Mutating an antibody against phosphoribosylpyrophosphate synthetase

The surface covered by this antibody Fv ran across helices, strands and loops of phosphoribosylpyrophosphate synthetase from Cytophagia, mixing acidic side chains with hydrophobic patches. All structures were generated by modelling, and all effects on binding were predicted from them rather than measured.

Target sequence: MMKTNEETLSQVMATLNERGYKEQFELTEDGVNALASKQKFKPTDLKIIKKYRFDGMTNPGDESTLYSLESKGGLKGTLVISGDVNSEEHQTVLNQIPEE

Starting design: VH: QVQLVQSGAEVKKPGASVKVSCKASGYKFSFNNLNWMRQAPGQGLEWMGWINPYSGKTTYADKFQGRVTFTLDTSISTAYMELSRLRSDDTAVYYCARNASGLIWGAYWGQGTLVTVSS VL: DVVMTQSPLSLPVTLGQPASISCRSSQSLLNRKGIILLHWYLQKPGQSPQLLIYLVLLQFSGVPDRFSGSGSGTDFTLKISRVEAEDVGVYYCMQTLEGRATFGQGTKLEIK

A model of the two together, with the target as the first chain:
């Protein structure tokens, strides 16, 4: 049954783009880089607005999480994290980003 | 300023091996997977596999399994692709490409390395 | 392996006109997480490939709005609303199901 997860990650990201979340971020050891604007952010320069989980099963390695982020300067974008690649190192940086 | 700078062109004879390097800069080397692709003259792109620089885990496309090896020298942020038992149809431009995430593949590409295999 | 088939393989287009490139996969590209793993790349003459569209419809960083993607299941389309001279090159679709990739054959776009 797909009632609780009818939207794909692509559809959610497209909706966020229409709402002004146009930047695409990548995680770095020191925070987050904006791919389009080339700006670098410390975790404390950002806040998590919403988290979206995409899973079909209970295995942690099958999960993907989409974050909508805003910077203090008003830059809005998305960050996508897969659950199985170097997750401890990635999670250490993610845990430093304040939530709304 | 993510950059991937590859080693120079090579000319090899059939039966030899070639090792192409890909030096990464502008990011922490362990954070993102690196892919290897190739493109024969006048032909399309062909994916050869990827390596995870954190774990050293590799995945090779079936066509190359047993002939290709991906390795790393993390002290200089460099990945290597070695292709053995070269044939003339291995003549191609070889590319490394870094993912931005598990869902965004090939966000940054090296400049390519021409490998020519001729007798 | 998942086979990716593009059409047309050669696409001459008049400047300012729309263009459309089709890509078909031999199996559904929807993974178990509900994500459709289809991407588009452009290789301009003499250059390395560059990512245009990922996850069917999302424009990558710096890609002009005139590029759009659509599709589902096994049938996908890249559209260029108004072709410009800088759009010349070879377009590739690529799938990434199960952490393995395959490219389509490429579509060469030329200005006629």
């Amino acid at each position: 049954m797909m009632k609780t997860n009818e939207e794909t990650l692509s559809q959610v990201m497209a909706t966020l783009n229409e709402r002004g979340y146009k930047e695409q971020f990548e995680l770095t050891e020191d925070g987050v880089n904006a791919l389009a604007s080339k700006q670098k952010f410390k975790p404390t320069d950002l806040k998590i607005i919403k988290k979206y989980r995409f899973d079909g099963m209970t295995n942690p390695g099958d999960e993907s999480t989409l974050y909508s982020l805003e910077s203090k300067g008003g830059l809005k974008g998305t960050l996508v994290i897969s659950g199985d690649v170097n997750s401890e190192e990635h999670q250490t940086v993610l845990n430093q980003i304040p939530e709304e | 300023q993510v950059q991937l700078v590859q080693s120079g062109a090579e000319v090899k004879k059939p039966g030899a091996s070639v090792k192409v390097s890909c030096k990464a800069s502008g990011y922490k080397f362990s954070f993102n997977n690196l892919n290897w692709m190739r493109q024969a003259p006048g032909q399309g792109l062909e994916w050869m596999g990827w390596i995870n620089p954190y774990s050293g885990k590799t995945t090779y496309a079936d066509k190359f399994q047993g002939r290709v090896t991906f390795t790393l020298d993390t002290s200089i942020s460099t990945a290597y692709m070695e292709l053995s038992r070269l044939r003339s149809d291995d003549t191609a431009v070889y590319y490394c490409a870094r993912n931005a995430s598990g869902l965004i593949w090939g966000a940054y590409w090296g400049q390519g390395t021409l490998v020519t295999v001729s007798s | 392996d998942v086979v990716m088939t593009q059409s047309p393989l050669s696409l001459p287009v008049t400047l300012g006109q729309p263009a459309s490139i089709s890509c078909r996969s031999s199996q559904s590209l929807l993974n178990r997480k509900g994500i459709i793993l289809l991407h588009w790349y452009l290789q301009k003459p003499g250059q390395s490939p560059q990512l245009l569209i990922y996850l069917v419809l999302l424009q990558f960083s710096g890609v002009p709005d005139r590029f759009s993607g659509s599709g589902s299941g096994t049938d996908f389309t890249l559209k260029i609303s108004r072709v410009e001279a800088e759009d010349v090159g070879v377009y590739y679709c690529m799938q990434t199901l199960e952490g393995r990739a395959t490219f389509g054959q490429g579509t060469k776009l030329e200005i006629k």

Residues are numbered sequentially along each chain, with the antibody's marked VH or VL. Each trial made one mutation in the best design so far and was compared with it. Only mutations that strengthened predicted binding were carried forward.

Trial 1, VL Y54Q, left predicted binding about the same. This framework tyrosine had rested against target Met13 and Gln24 and hydrogen-bonded to the latter, while glutamine only grazed them. New contacts elsewhere, including a hydrogen bond from VL Ser61 to the target Gln24 backbone, may have compensated.

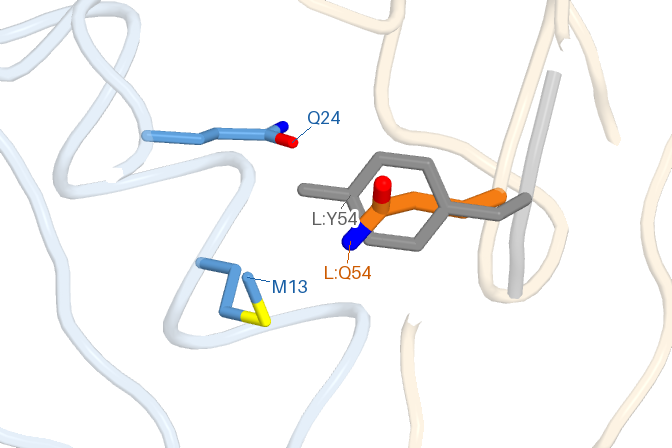
VL Y54Q is shown with the old side chain gray, the new one orange, and target Met13 and Gln24 blue. The close-ups each come from a single predicted structure, whose polar contacts are dashed; the text counts only contacts that most of the models share.

In trial 2, VL S61F in CDR-L2 made little difference to predicted binding. Phenylalanine lay against target Leu35 and Ala36, as serine had, and its backbone added a hydrogen bond to target Gln24. The larger side chain found no new packing partner.

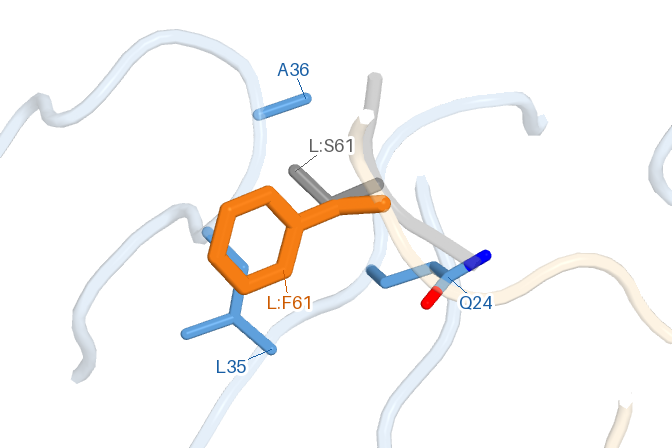
VL S61F is shown with target Gln24, Leu35 and Ala36.

Trial 3 made VH Y108R in CDR-H3, and predicted binding weakened. Tyrosine had only brushed target Glu26 and Leu35. Arginine might seem a natural partner for the glutamate, but the variant could not be placed reliably, so its contacts offered no explanation.

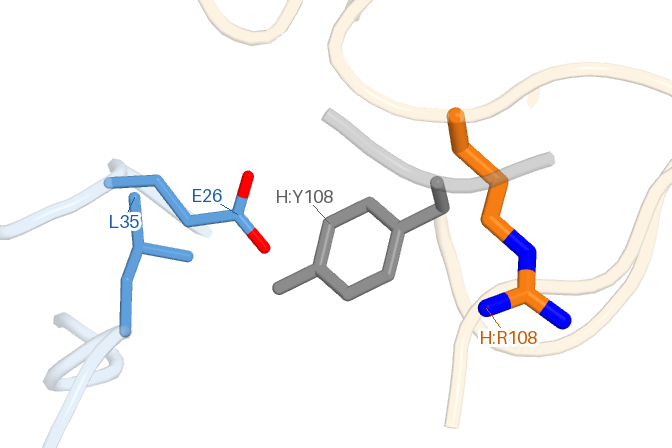
VH Y108R is shown with target Glu26 and Leu35.

With VL R32I in trial 4, predicted binding was essentially unchanged. This CDR-L1 arginine had scarcely reached target Gly56. Isoleucine settled against that loop residue, but glycine offers little surface to bury, which may be why the contact added nothing evident.

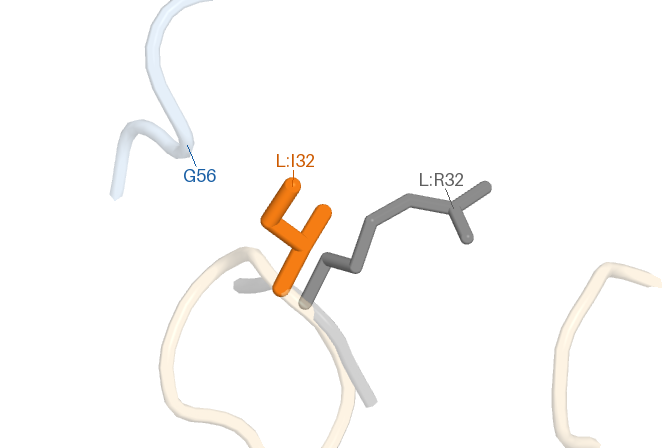
VL R32I is shown with target Gly56.

Trial 5, VH K28T, gave far weaker predicted binding. The CDR-H1 lysine had lain along target Glu29 and formed salt bridges with it and target Glu89. No dependable arrangement emerged for the variant. Threonine is short and neutral, so the loss of charge pairing was a likely cause.

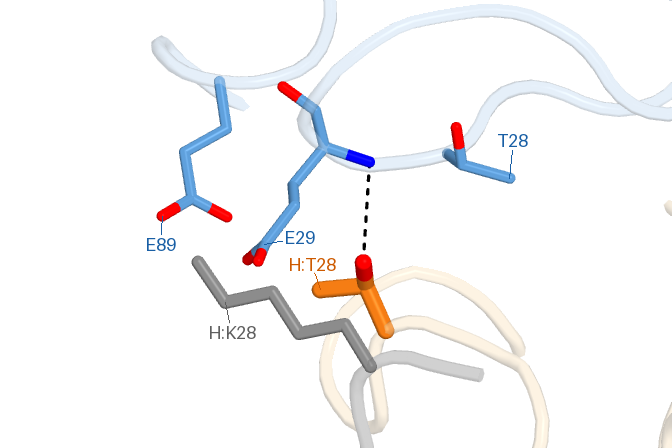
VH K28T is shown with target Thr28, Glu29 and Glu89.

Nearby, VH S30T in trial 6 left predicted binding much as it was. Serine had hydrogen-bonded to target Glu89, whereas threonine hardly met it despite retaining a hydroxyl. That particular bond therefore appeared dispensable.

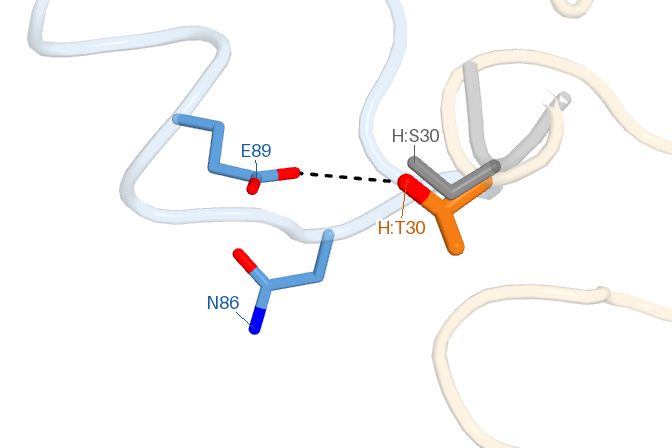
VH S30T is shown with target Asn86 and Glu89.

Trial 7 introduced VH Y108N, and predicted binding became much weaker. The tyrosine's marginal contact with target Glu26 and Leu35 did not explain this, and the variant's placement was uncertain. Since arginine had also fared poorly, the aromatic ring may have helped support CDR-H3.

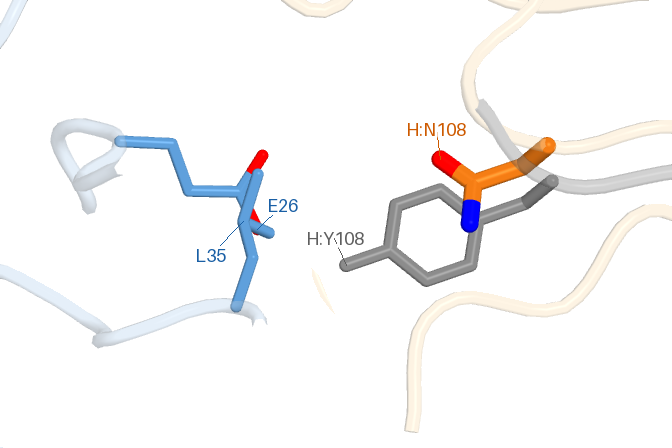
VH Y108N is shown with target Glu26 and Leu35.

In trial 8, VL F60Q greatly weakened predicted binding. The CDR-L2 phenylalanine had covered target Leu35, and the glutamine variant yielded no trustworthy complex. A flexible polar amide was probably a poor substitute for a ring against this hydrophobic side chain.

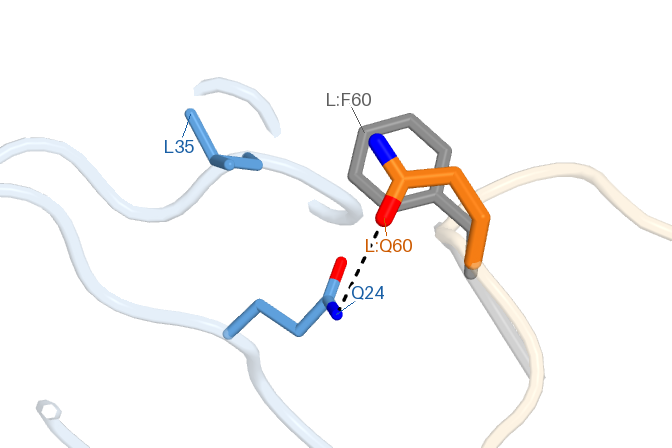
VL F60Q is shown with target Gln24 and Leu35.

Trial 9, VH A100S, strengthened predicted binding. In CDR-H3, alanine had only skimmed target Glu26, while serine hydrogen-bonded to it. A hydroxyl gives a carboxylate a partner with little added bulk, which apparently outweighed the loss of VL Ser61 packing against target Ala36. The mutation was carried forward.

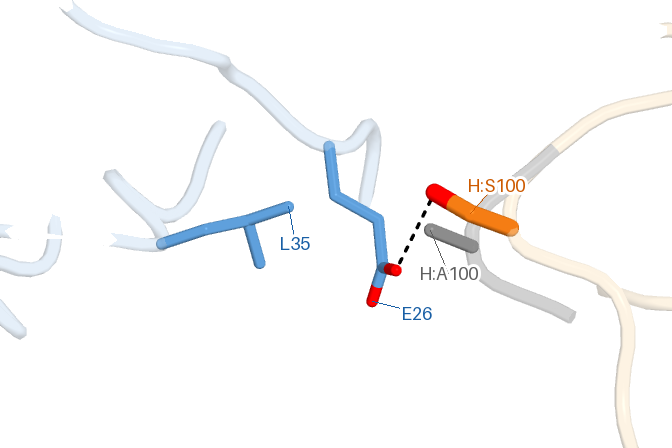
VH A100S is shown with target Glu26 and Leu35.

Trial 10 added VH F31Y to that design, and predicted binding was far weaker. The CDR-H1 phenylalanine had nestled among target Leu27, Thr28, Glu29, Glu89 and His90, with its backbone hydrogen-bonded to that histidine. The variant could not be positioned with confidence. Tyrosine adds only a hydroxyl, suggesting that this site had little room for extra size or polarity.

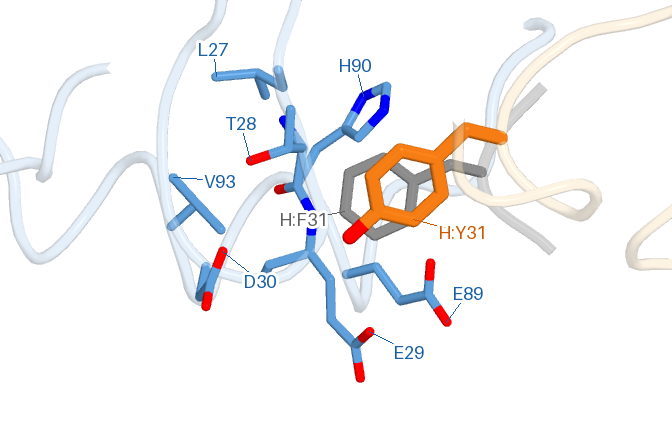
VH F31Y is shown with target residues including Leu27, Glu29, Glu89 and His90.

With VH S101I in trial 11, predicted binding weakened. Serine had made only glancing contact with target Val80, whereas isoleucine pressed against target Val85 and His90. Meanwhile, VH Leu103 shifted from target Val80 to Ser82, among other changes. The added bulk may have gained its contacts at the expense of a neighbour's better fit.

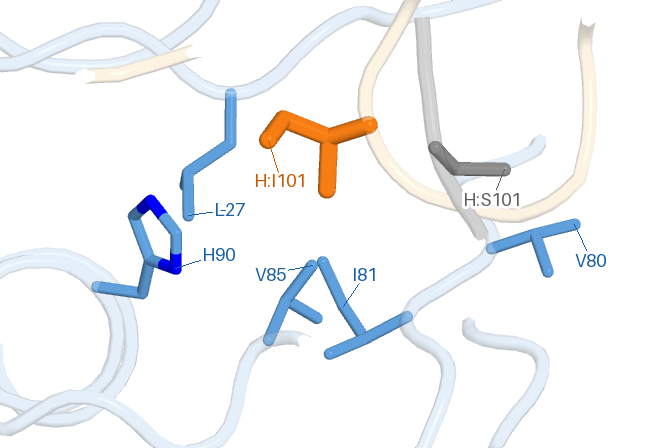
VH S101I is shown with target residues including Val80, Val85 and His90.

Trial 12, VH L103D, produced weaker predicted binding. The CDR-H3 leucine had leaned on target Val80, while aspartate scarcely touched target Ser64, Val80 and Ser82. VH Gly102 gained a backbone-to-backbone hydrogen bond with that valine, but this seemingly did not repay exchanging a hydrophobic contact for a charge.

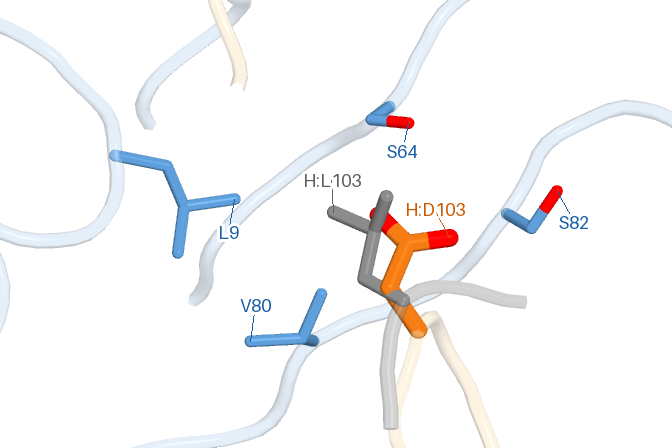
VH L103D is shown with target Leu9, Ser64, Val80 and Ser82.

In trial 13, VL N31K made predicted binding stronger. The CDR-L1 asparagine had no consistent target contact, and lysine only approached target Asp62, Ser64 and Asp84. Around it, VL Arg32 gained a salt bridge to target Asp62 and VL Gly34 a backbone-to-backbone hydrogen bond with target Leu9, although VL Lys33 lost its packing against target Asp55. The benefit may have come from a better-seated loop and positive charge near acidic residues. This became the best design so far.

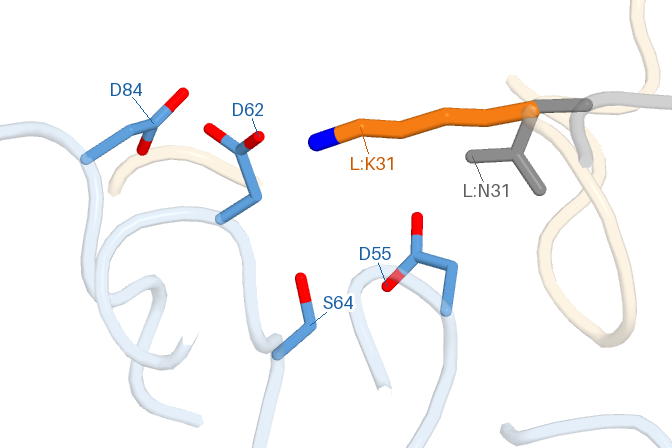
VL N31K is shown with target Asp55, Asp62, Ser64 and Asp84.

Trial 14 made VL G34R in the same loop, and predicted binding strengthened. Arginine preserved glycine's backbone bond with target Leu9, while also lying against target Glu6 and Phe54 and hydrogen-bonding to the target Glu7 backbone. Its long stem and polar tip plausibly used surface that glycine could not reach. The mutation was kept.

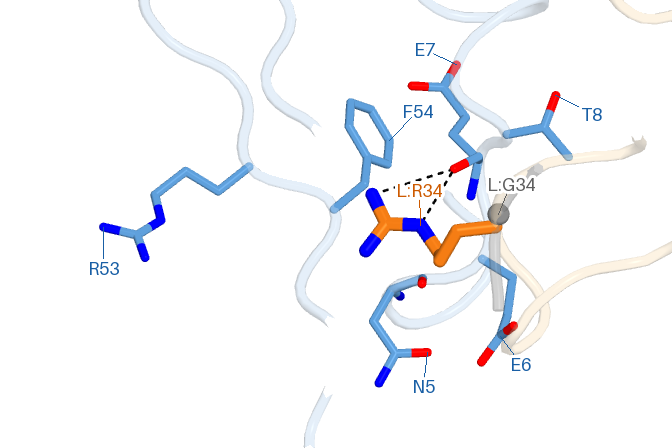
VL G34R is shown with target residues including Glu6, Glu7 and Phe54.

Trial 15, VL L57Y in CDR-L2, weakened predicted binding. Both side chains sat against target Ser10, but with tyrosine present, VL Leu58 lost its own contact there. VL Arg34 also switched its hydrogen bond from the backbone of target Glu7 to that of Arg53, and VL Ser61 gained one to the target Leu35 backbone. The larger ring may have disturbed the fit, though these mixed changes gave no clear cause.

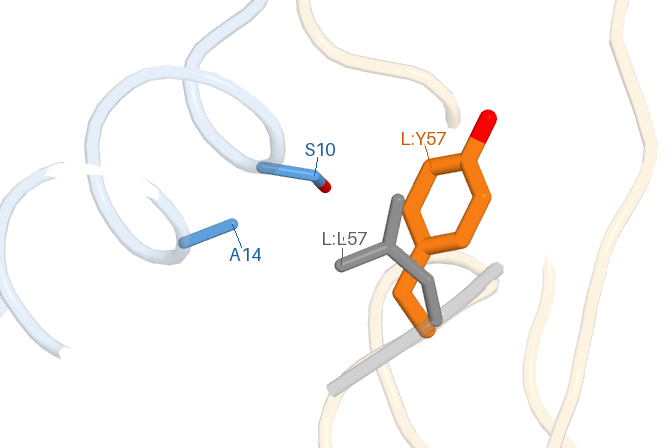
VL L57Y is shown with target Ser10 and Ala14.

After VL R32F in trial 16, predicted binding held roughly steady. By now arginine touched target Gly56, hydrogen-bonded to Thr58 and formed a salt bridge with Asp62. Phenylalanine instead spread across target Asp55, Gly56 and Asp62, apparently an even exchange of polar bonds for packing.

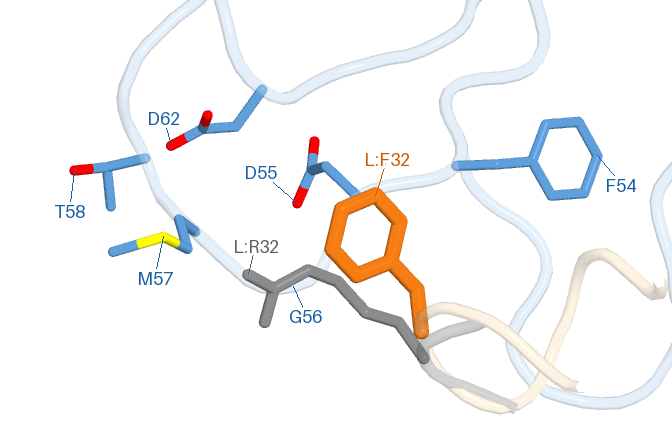
VL R32F is shown with target residues including Asp55, Gly56, Thr58 and Asp62.

Trial 18 is best read alongside this one, but first came trial 17, VH F31R, which made predicted binding much weaker. Phenylalanine had still occupied its site between target Leu27 to Glu29 and Glu89 to His90, and the variant had no reliable binding position. Together with the tyrosine result, this suggested a need for a snug nonpolar ring despite the nearby glutamates.

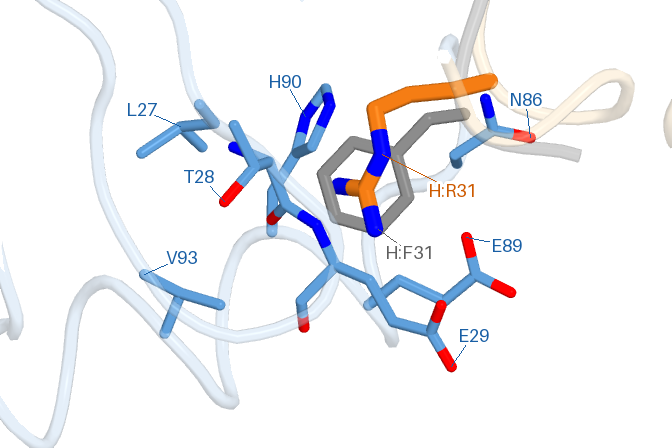
VH F31R is shown with target residues including Leu27, Glu29, Glu89 and His90.

In trial 18, VL R32M had no appreciable effect on predicted binding. Methionine replaced arginine's contacts at target Gly56, Thr58 and Asp62 with packing against target Asp55 and Met57. As with isoleucine and phenylalanine, this loop seemed to accept quite different partners.

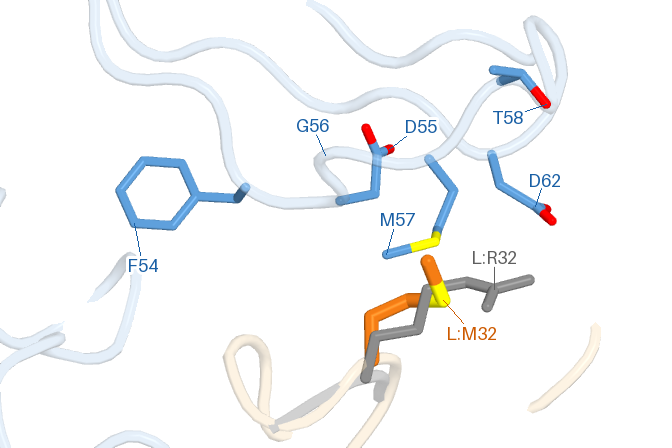
VL R32M is shown with target residues including Asp55, Met57, Thr58 and Asp62.

The best design overall came from trial 14 and carried VH A100S and VL N31K/G34R. Its predicted binding was far stronger than the starting design's, and its interface was modelled with confidence.

Final design: VH: QVQLVQSGAEVKKPGASVKVSCKASGYKFSFNNLNWMRQAPGQGLEWMGWINPYSGKTTYADKFQGRVTFTLDTSISTAYMELSRLRSDDTAVYYCARNSSGLIWGAYWGQGTLVTVSS VL: DVVMTQSPLSLPVTLGQPASISCRSSQSLLKRKRIILLHWYLQKPGQSPQLLIYLVLLQFSGVPDRFSGSGSGTDFTLKISRVEAEDVGVYYCMQTLEGRATFGQGTKLEIK

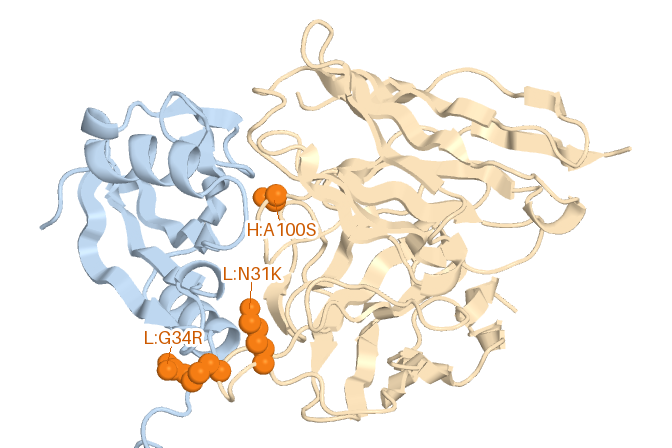
The final complex is shown with the target pale blue, the binder pale orange, and side chains that differ from the start as orange spheres.

Against this target, the predictions favored positive charges and hydrogen-bond donors near the acidic patches: VH Lys28 at target Glu29 and Glu89, a small hydroxyl from VH Ser100 at target Glu26, and VL Lys31 near target Asp62 and Asp84. They also favored the long reach of VL Arg34 toward target Glu6, Glu7 and Phe54. Nonpolar anchors appeared important too, with VH Phe31 between target Leu27 and His90, VL Phe60 on target Leu35, and VH Leu103 on target Val80. VH Tyr108, which hydrogen-bonded to target Glu26 in the final model, was preferred over both replacements.

VH position 30 and VL positions 32, 54 and 61 tolerated the substitutions tried. The predictions argued against removing the charge at VH 28, adding bulk at VH 101 or VL 57, and making the nonpolar anchors polar or charged, even where an acidic target residue lay close by.